Researcher: The target is a nucleotidyltransferase from Campylobacterota.

Target sequence: MALEKKISDFQNALERLNEAFVKTKEHQNEEEYSFFRDSTIQRFEFTLEIAWKSIKTFLLEQDGIECRSPKACMRDFFSTGYIDEVGIGELLAMIDDRNLATHTYHEALADEIFEHISVYLVILQNIYNTIHTIATSDK

Starting minibinder: SSSELAILEAFIERLIDAIERGADTDDIADFFWEFEDEIDEVTKNNIELIKEFFALLREFLQGEKEGDEDEIRRVKRKAERLLRKIRRRRRQ

This is the structural model for those sequences.
């Protein structure tokens, strides 16, 4: 039940993030660009929050492992074999970008984070697919 | 537009109420999706105010992650100031 809700929320967050990213790319030379960019970054921040909590719930249910922070959960996901070395590097970079956005948000940083979102979408989708596949196979 | 400012006013009021109730990041994410659905349907003439609201959400997520009650109280105060600014603009 708890994991099923997390999986559903994670899927919805990924769909909304992808939609915002695509829409922002279509509006890059328009007056409203900064709104679309900032909306995409806000969706990224919530998607990352949902992602690490999904990993937390999954690891507890699947492996009996309790992680207590975003980076700890990403590292445990890696050490348990669910992602590879490239994947964990990308996950930790995502957390760093989220933390930078909180502390020093400005236009140049926002543009930099936005440029990374396409890569982050791929890795987040892979995490979702891994969790979803395993959770539905055990049923 | 007046619809844009009405949406902002309503959701800032909901953020203030959520903070007073001790809402967590899951609760805030849910109302953020509702905000996005409503704001996407209206003409945007006050993008700077929407960005201020996004900044409050970023600060709330950080304060919740760190358990920083002072930061959460600061977010509430900033939300109250933004709410007053929006109400003034609606009267014009």
């Amino acid at each position: 039940m708890a994991l099923e809700k997390k999986i559903s929320d994670f899927q919805n967050a990924l769909e909304r993030l992808n939609e915002a990213f695509v829409k922002t790319k279509e509006h890059q030379n328009e007056e409203e660009y900064s709104f679309f960019r900032d909306s995409t970054i806000q969706r990224f921040e919530f998607t990352l929050e949902i992602a690490w909590k999904s990993i937390k719930t999954f690891l507890l249910e699947q492996d009996g492992i309790e992680c207590r922070s975003p980076k700890a959960c990403m590292r445990d996901f890696f050490s348990t074999g669910y992602i590879d070395e490239v994947g964990i590097g990308e996950l930790l970079a995502m957390i760093d970008d989220r933390n930078l956005a909180t502390h020093t948000y400005h236009e140049a940083l926002a543009d930099e984070i936005f440029e990374h979102i396409s890569v982050y979408l791929v890795i987040l989708q892979n995490i979702y697919n891994t969790i979803h596949t395993i959770a539905t196979s055990d049923k | 537009s007046s619809s844009e400012l009405a949406i902002l006013e309503a959701f800032i009021e909901r953020l203030i109420d959520a903070i007073e109730r001790g809402a967590d990041t899951d609760d805030i994410a849910d109302f953020f999706w509702e905000f996005e659905d409503e704001i996407d349907e209206v003409t945007k003439n006050n993008i700077e105010l929407i960005k201020e609201f996004f900044a409050l959400l970023r600060e709330f997520l950080q304060g919740e992650k760190e358990g920083d009650e002072d930061e959460i109280r600061r977010v509430k105060r900033k939300a109250e100031r933004l709410l007053r600014k929006i109400r003034r603009r609606r009267r014009q």

Modeller: The structures, and the binding outcomes drawn from them, are all computed rather than measured.

Researcher: I'm tempted to drop binder Thr43 to Leu from the panel. Would that mean missing a better binder?

Modeller: No, drop it; predicted binding declines sharply. Thr43 sits in a loop with no steady hold on the target, yet with Leu the binder cannot be placed reliably. The contacts don't explain why. The starting design remains the reference, the best so far, on which each trial builds.

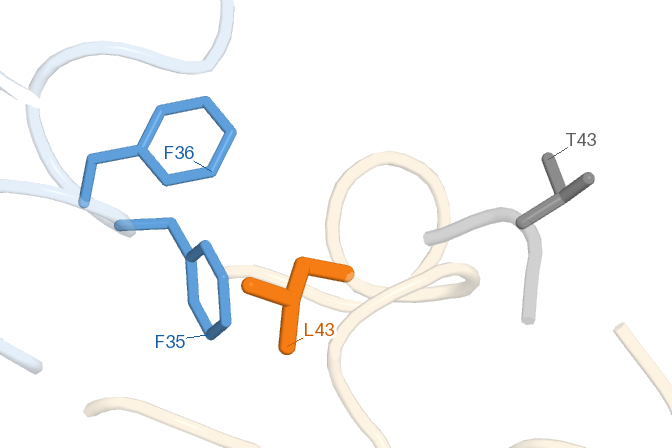
Binder Thr43 to Leu, overlaid on the earlier pose, with the old side chain gray, the new one orange, and target Phe35 and Phe36 blue. Each close-up shows one of several predicted models, with close polar atoms joined by dashes; the description keeps to bonds found in a majority of the models.

Researcher: Is binder Ile50 to Thr something I'd regret ordering?

Modeller: Probably; modelled binding gets far worse. Ile50, in helix 3, rests against target Phe35, and Thr leaves the pose uncertain. A smaller, more polar side chain may weaken packing there or within the binder.

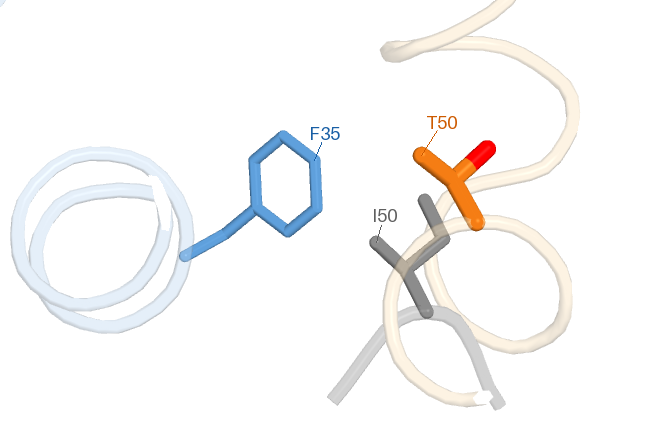
Binder Ile50 to Thr, with target Phe35.

Researcher: Is binder Lys44 to Ile an upgrade or a downgrade?

Modeller: Neither; it is predicted to be a sideways move, so Lys stays. Either residue in this loop lies against target Phe35, suggesting that the contact needs hydrocarbon more than charge.

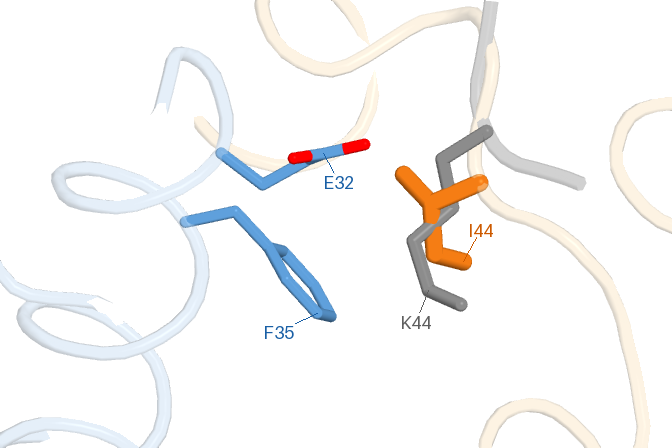
Binder Lys44 to Ile, with target Glu32 and Phe35.

Researcher: Would I miss a better binder by dropping Lys65 to Leu?

Modeller: Yes, keep it; it is predicted to bind better. Binder Lys65, in helix 3, hydrogen-bonds to target Asn99 but sits near the similarly positive Arg98. Leu instead nestles against target Trp52 and Pro70. Relieving repulsion and adding nonpolar contact probably outweigh the lost bond. Leu65 joins the reference.

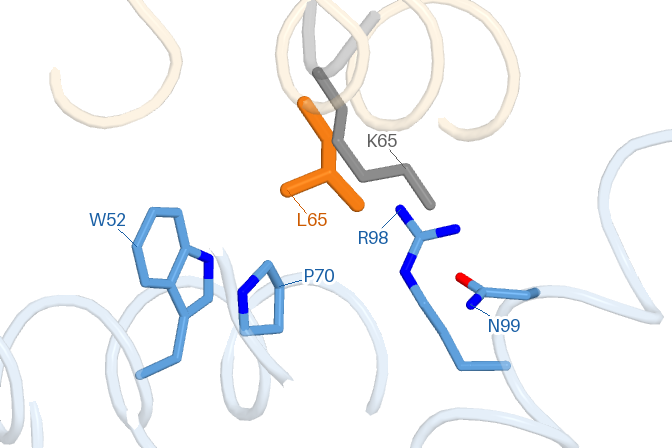
Binder Lys65 to Leu, with target Trp52, Pro70, Arg98 and Asn99.

Researcher: Would I regret ordering binder Phe54 to Leu?

Modeller: Probably; computed binding is much weaker. From helix 3, the Phe ring spans target Phe35, Asp38, Ser39 and Gln42, while Leu reaches only Gln42. That lost coverage seems to cost more than a new salt bridge from binder Arg58 to target Glu45 returns.

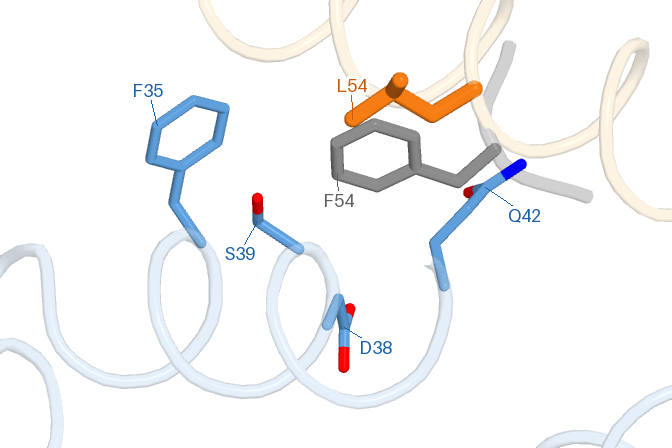
Binder Phe54 to Leu, with target Phe35, Asp38, Ser39 and Gln42.

Researcher: For binding, is the binder's Leu61 to Trp an upgrade or a downgrade?

Modeller: A large downgrade, as modelled. Leu61, in helix 3, fits against target Glu45 and Phe46. With Trp no dependable pose emerges, perhaps because its bulky ring is hard to accommodate.

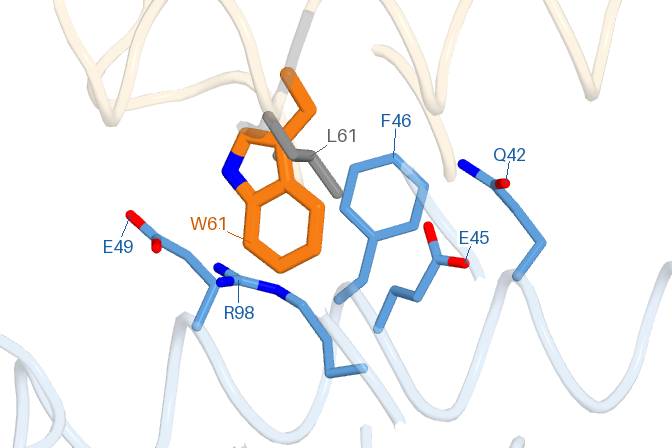
Binder Leu61 to Trp, with target Glu45, Phe46 and Glu49.

Researcher: I'm tempted to leave out binder Phe32 to Tyr. Would I miss an improvement?

Modeller: No, it is expected to bind about the same. Phe32, in helix 2, touches target Gln42, Arg43 and Phe46. Tyr keeps Gln42 and Phe46, so the ring apparently does the work, with no net benefit from the hydroxyl. The reference keeps Phe.

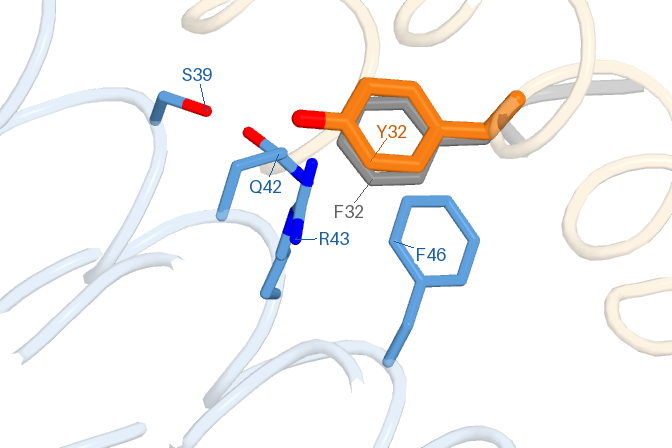
Binder Phe32 to Tyr, with target Gln42, Arg43 and Phe46.

Researcher: Is binder Ile50 to Val an order I'd regret?

Modeller: Probably; predicted binding falls steeply. Ile meets target Phe35, whereas the Val variant has no trustworthy pose. Val is still nonpolar and only a carbon shorter, so hydrophobicity alone seems insufficient here.

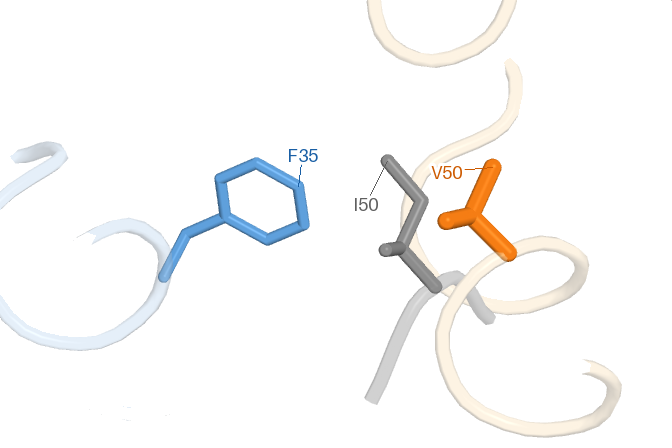
Binder Ile50 to Val, with target Phe35.

Researcher: Is binder Ile47 to Ser a step up or down?

Modeller: A long step down in predicted binding. Ile47, in helix 3, presses on target Phe35, which Ser only grazes. A small polar residue probably covers that ring poorly, and binder Lys44 loses its contact with it too.

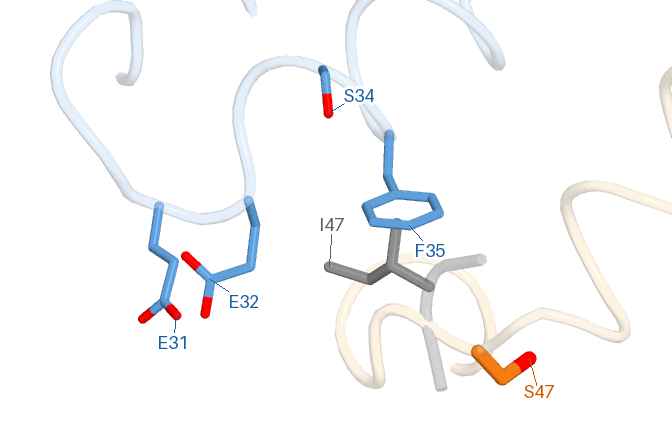
Binder Ile47 to Ser, with target Glu32, Ser34 and Phe35.

Researcher: Suppose I drop the trial combining binder Thr25 to Val, Gln62 to His and Leu65 to Val. Would I miss anything?

Modeller: No, drop it; modelled binding declines greatly. In helix 2, Val25 still touches target Glu49 and Lys53 but cannot make Thr's hydrogen bonds to them. In helix 3, His62 hydrogen-bonds to target His103 where Gln bonds to Thr102, and Val65 keeps target Pro70 but trades Trp52 for Glu49. No single change can be blamed.

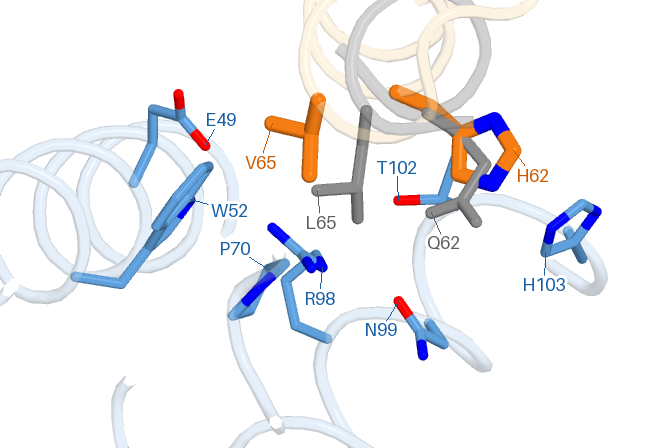
Binder Gln62 to His and Leu65 to Val, with target Glu49, Trp52, Pro70, Thr102 and His103.

Researcher: Is binder Phe32 to His something I'd regret, binding-wise?

Modeller: No, it improves predicted binding. His keeps a ring against target Phe46, gives up Arg43 and now hydrogen-bonds to Gln42. A compact polar ring probably suits this mixed surface. Nearby, binder Trp33 gains contact with target Asp9 and Asn12, and binder Glu36 forms a salt bridge with target Arg16. His32 joins Leu65 in the reference.

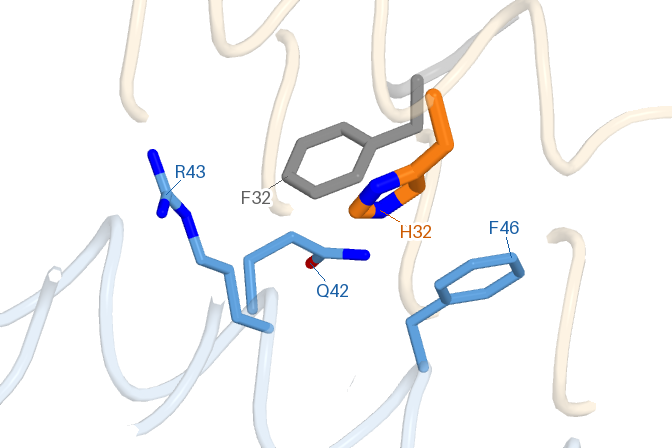
Binder Phe32 to His, with target Gln42, Arg43 and Phe46.

Researcher: Together, are binder Ile50 to Ala, Arg58 to His and Leu61 to Trp an upgrade or a downgrade?

Modeller: A severe downgrade in computed binding. Ala50 loses touch with target Phe35. His58, in helix 3, hydrogen-bonds to target Glu45 and keeps Tyr105 but loses Ala101, while Trp61 exchanges target Phe46 for Glu49. Earlier trials cast suspicion on binder positions 50 and 61, though this one cannot separate the effects.

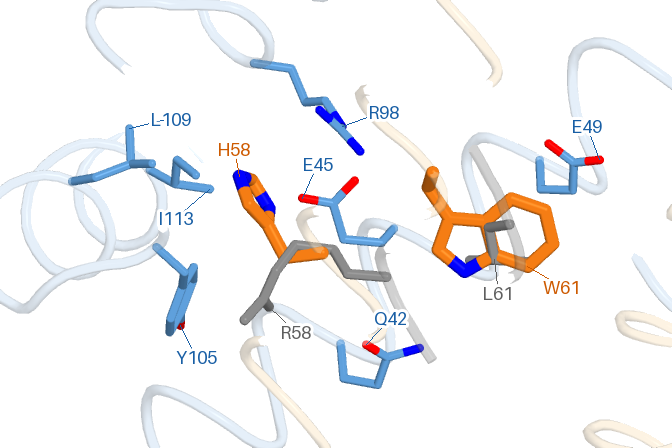
Binder Arg58 to His and Leu61 to Trp, with target Glu45, Glu49 and Tyr105.

Researcher: Would skipping binder Trp33 to Tyr cost me a better design?

Modeller: No, skip it; expected binding is far weaker. From helix 2, Trp covers target Asp9, Asn12, Ala13, Arg16 and Phe46, while Tyr retains only Arg16. Salt bridges from binder Glu36 to target Arg16 and binder Asp40 to target Arg43 also vanish. This patch appears to need Trp's broad double ring.

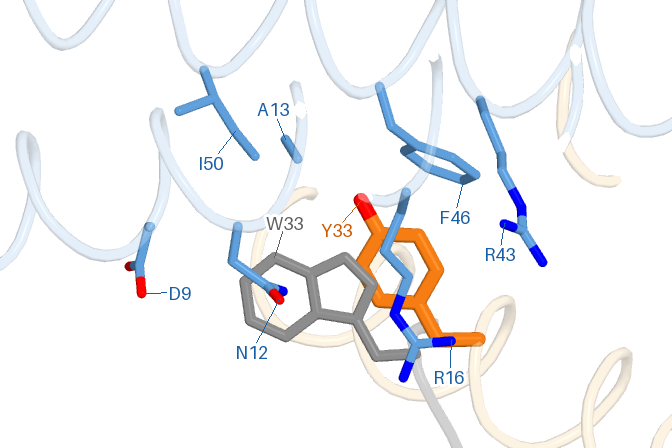
Binder Trp33 to Tyr, with target Asp9, Asn12, Ala13, Arg16 and Phe46.

Researcher: Would I regret ordering binder Trp33 to Thr, Glu36 to Ser and Gln62 to Asp together?

Modeller: Probably; predicted binding gets much worse, with no clear pose. The changes remove Trp33's wide footprint, Glu36's salt bridges from helix 2 to target Arg16 and Arg43, and the Gln62 side chain that hydrogen-bonds to target Arg98. Losing Trp plausibly contributes, but its share is unknown.

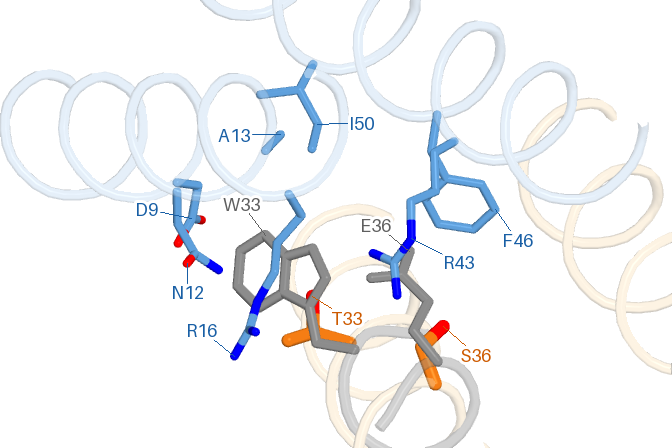
Binder Trp33 to Thr and Glu36 to Ser, with target Arg16, Arg43 and Phe46.

Researcher: Is binder Ile50 to Ala alone an upgrade or a downgrade?

Modeller: A major predicted downgrade. Ile leans on target Phe35, and trimming it to a methyl group leaves the binder's placement in doubt. As with Thr and Val, lost bulk is a likely cause.

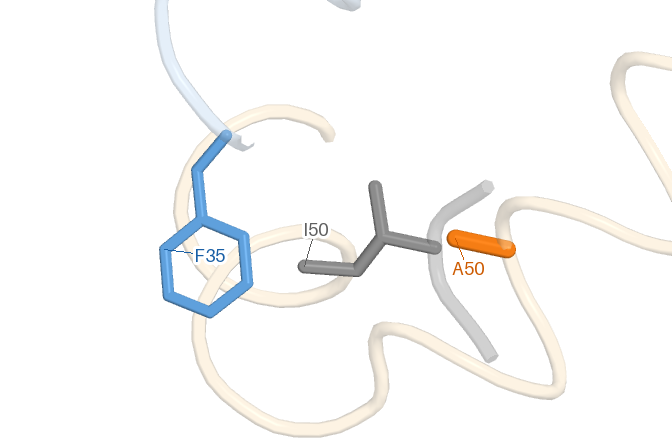
Binder Ile50 to Ala, with target Phe35.

Researcher: I'm tempted to drop the combination of binder Thr25 to His, Ile47 to Leu and Leu65 to Ala. Would I be missing out?

Modeller: Yes, keep it; modelled binding improves. His25 lies against target Lys53 without Thr's hydrogen bonds. Leu47 keeps target Phe35 but leaves Glu32, and Ala65 keeps target Trp52 but leaves Pro70. The pose shifts: binder Asp26 loses its salt bridge to target Lys53, while binder Asp30 gains one to target Lys5. The benefit may come from this repositioning, and no change earns the credit alone. All three enter the reference.

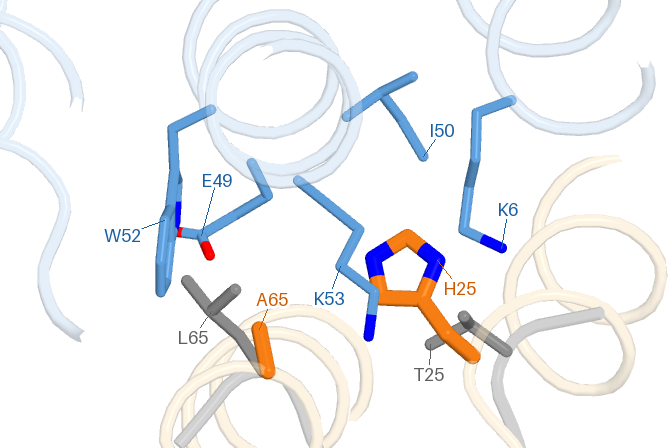
Binder Thr25 to His and Leu65 to Ala, with the old binder overlaid on the new pose and target Glu49, Trp52 and Lys53.

Researcher: On this reference, would I regret ordering binder Thr43 to Leu?

Modeller: Probably; computed binding is again far worse. Thr has no stable target contact, and Leu merely brushes target Phe35. The pose moves, breaking the bridge from binder Asp30 to target Lys5. Thr may help shape its loop, though the contacts don't establish that.

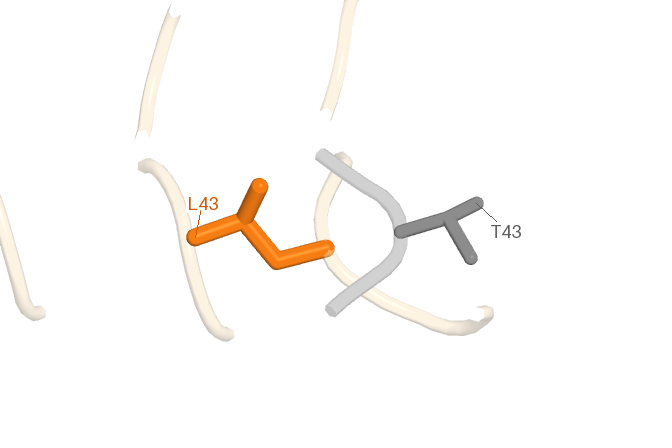
Binder Thr43 to Leu, with no target residue near enough to draw.

Researcher: And is binder Ile50 to Ala now an upgrade or a downgrade?

Modeller: A steep downgrade in predicted binding, with no reliable pose. In this reference Ile50 has no steady target contact, so losing target Phe35 cannot be the whole explanation. I infer that Ile supports the binder's own fold.

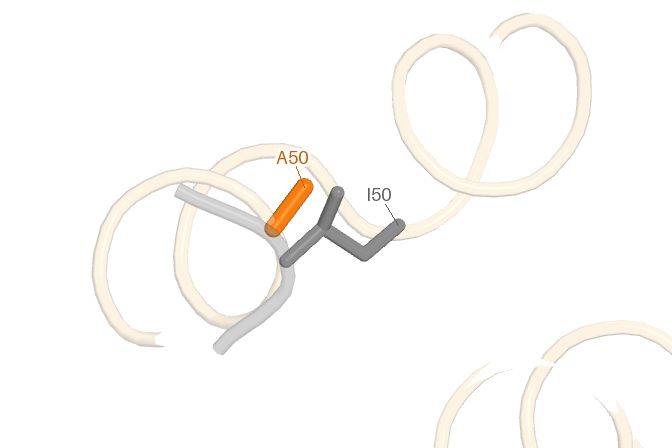
Binder Ile50 to Ala, with no target residue near enough to draw.

Researcher: If I drop the trial with binder Asp26 to Met, Asp40 to Ser and Arg58 to Tyr, do I miss a better binder?

Modeller: No, drop it; expected binding declines sharply and the pose becomes uncertain. The original residues form salt bridges with target Lys6, Arg43 and Glu45, respectively. Neutral replacements cannot keep those pairings, a plausible cause, although their separate effects are unresolved.

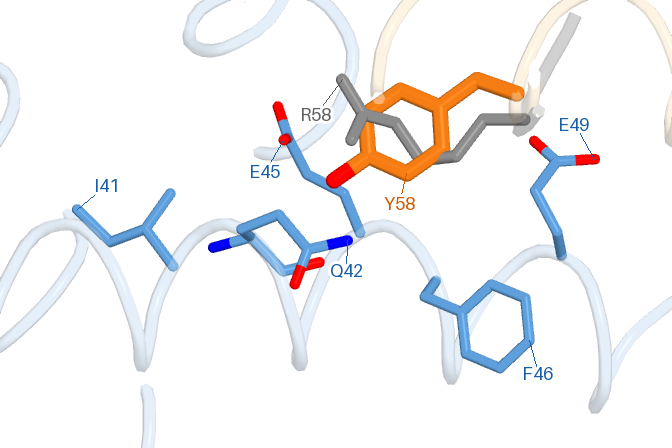
Binder Arg58 to Tyr, overlaid on the earlier pose, with target Glu45, Phe46 and Glu49.

Researcher: Which design is best overall?

Modeller: The one that differs from the start by Thr25 to His, Phe32 to His, Ile47 to Leu and Lys65 to Ala. It is predicted to bind far better than the starting design, with a confidently modelled interface.

Final sequence: SSSELAILEAFIERLIDAIERGADHDDIADFHWEFEDEIDEVTKNNLELIKEFFALLREFLQGEAEGDEDEIRRVKRKAERLLRKIRRRRRQ

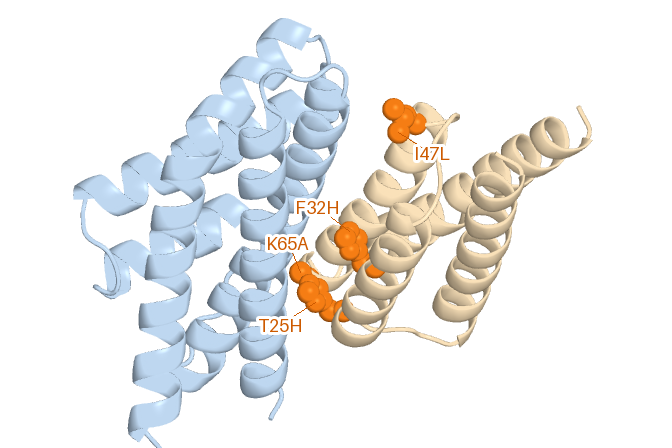
The final complex, with the target pale blue, the binder pale orange and the side chains that differ from the start as orange spheres.

Researcher: What does this target want from a binder?

Modeller: The predictions favor rings and nonpolar packing around target Gln42 and Phe46. On the binder, that means a broad Trp33, a hydrogen-bonding His32, an aromatic Phe54 and a moderately sized Leu61. They also favor Ile or Leu at binder position 47 against target Phe35, and a nonpolar residue at 65 beside target Trp52. Binder His25, Leu47 and Ala65 are supported only as a set.

Around that core, the favored design matches charges: binder Asp26 and Asp30 meet target Lys6 and Lys5, while binder Glu36, Asp37 and Asp40 engage target Arg16 and Arg43. Binder Lys51, Arg58 and Glu64 pair with target Asp38, Glu45 and Lys53. None of these bridges is tested alone.

The predictions argue against shrinking binder Trp33 or Phe54, enlarging Leu61 to Trp, putting Ser at 47, or keeping Lys65 near target Arg98. They also favor preserving binder Thr43 and Ile50, which appear to matter even without steady contact with the target.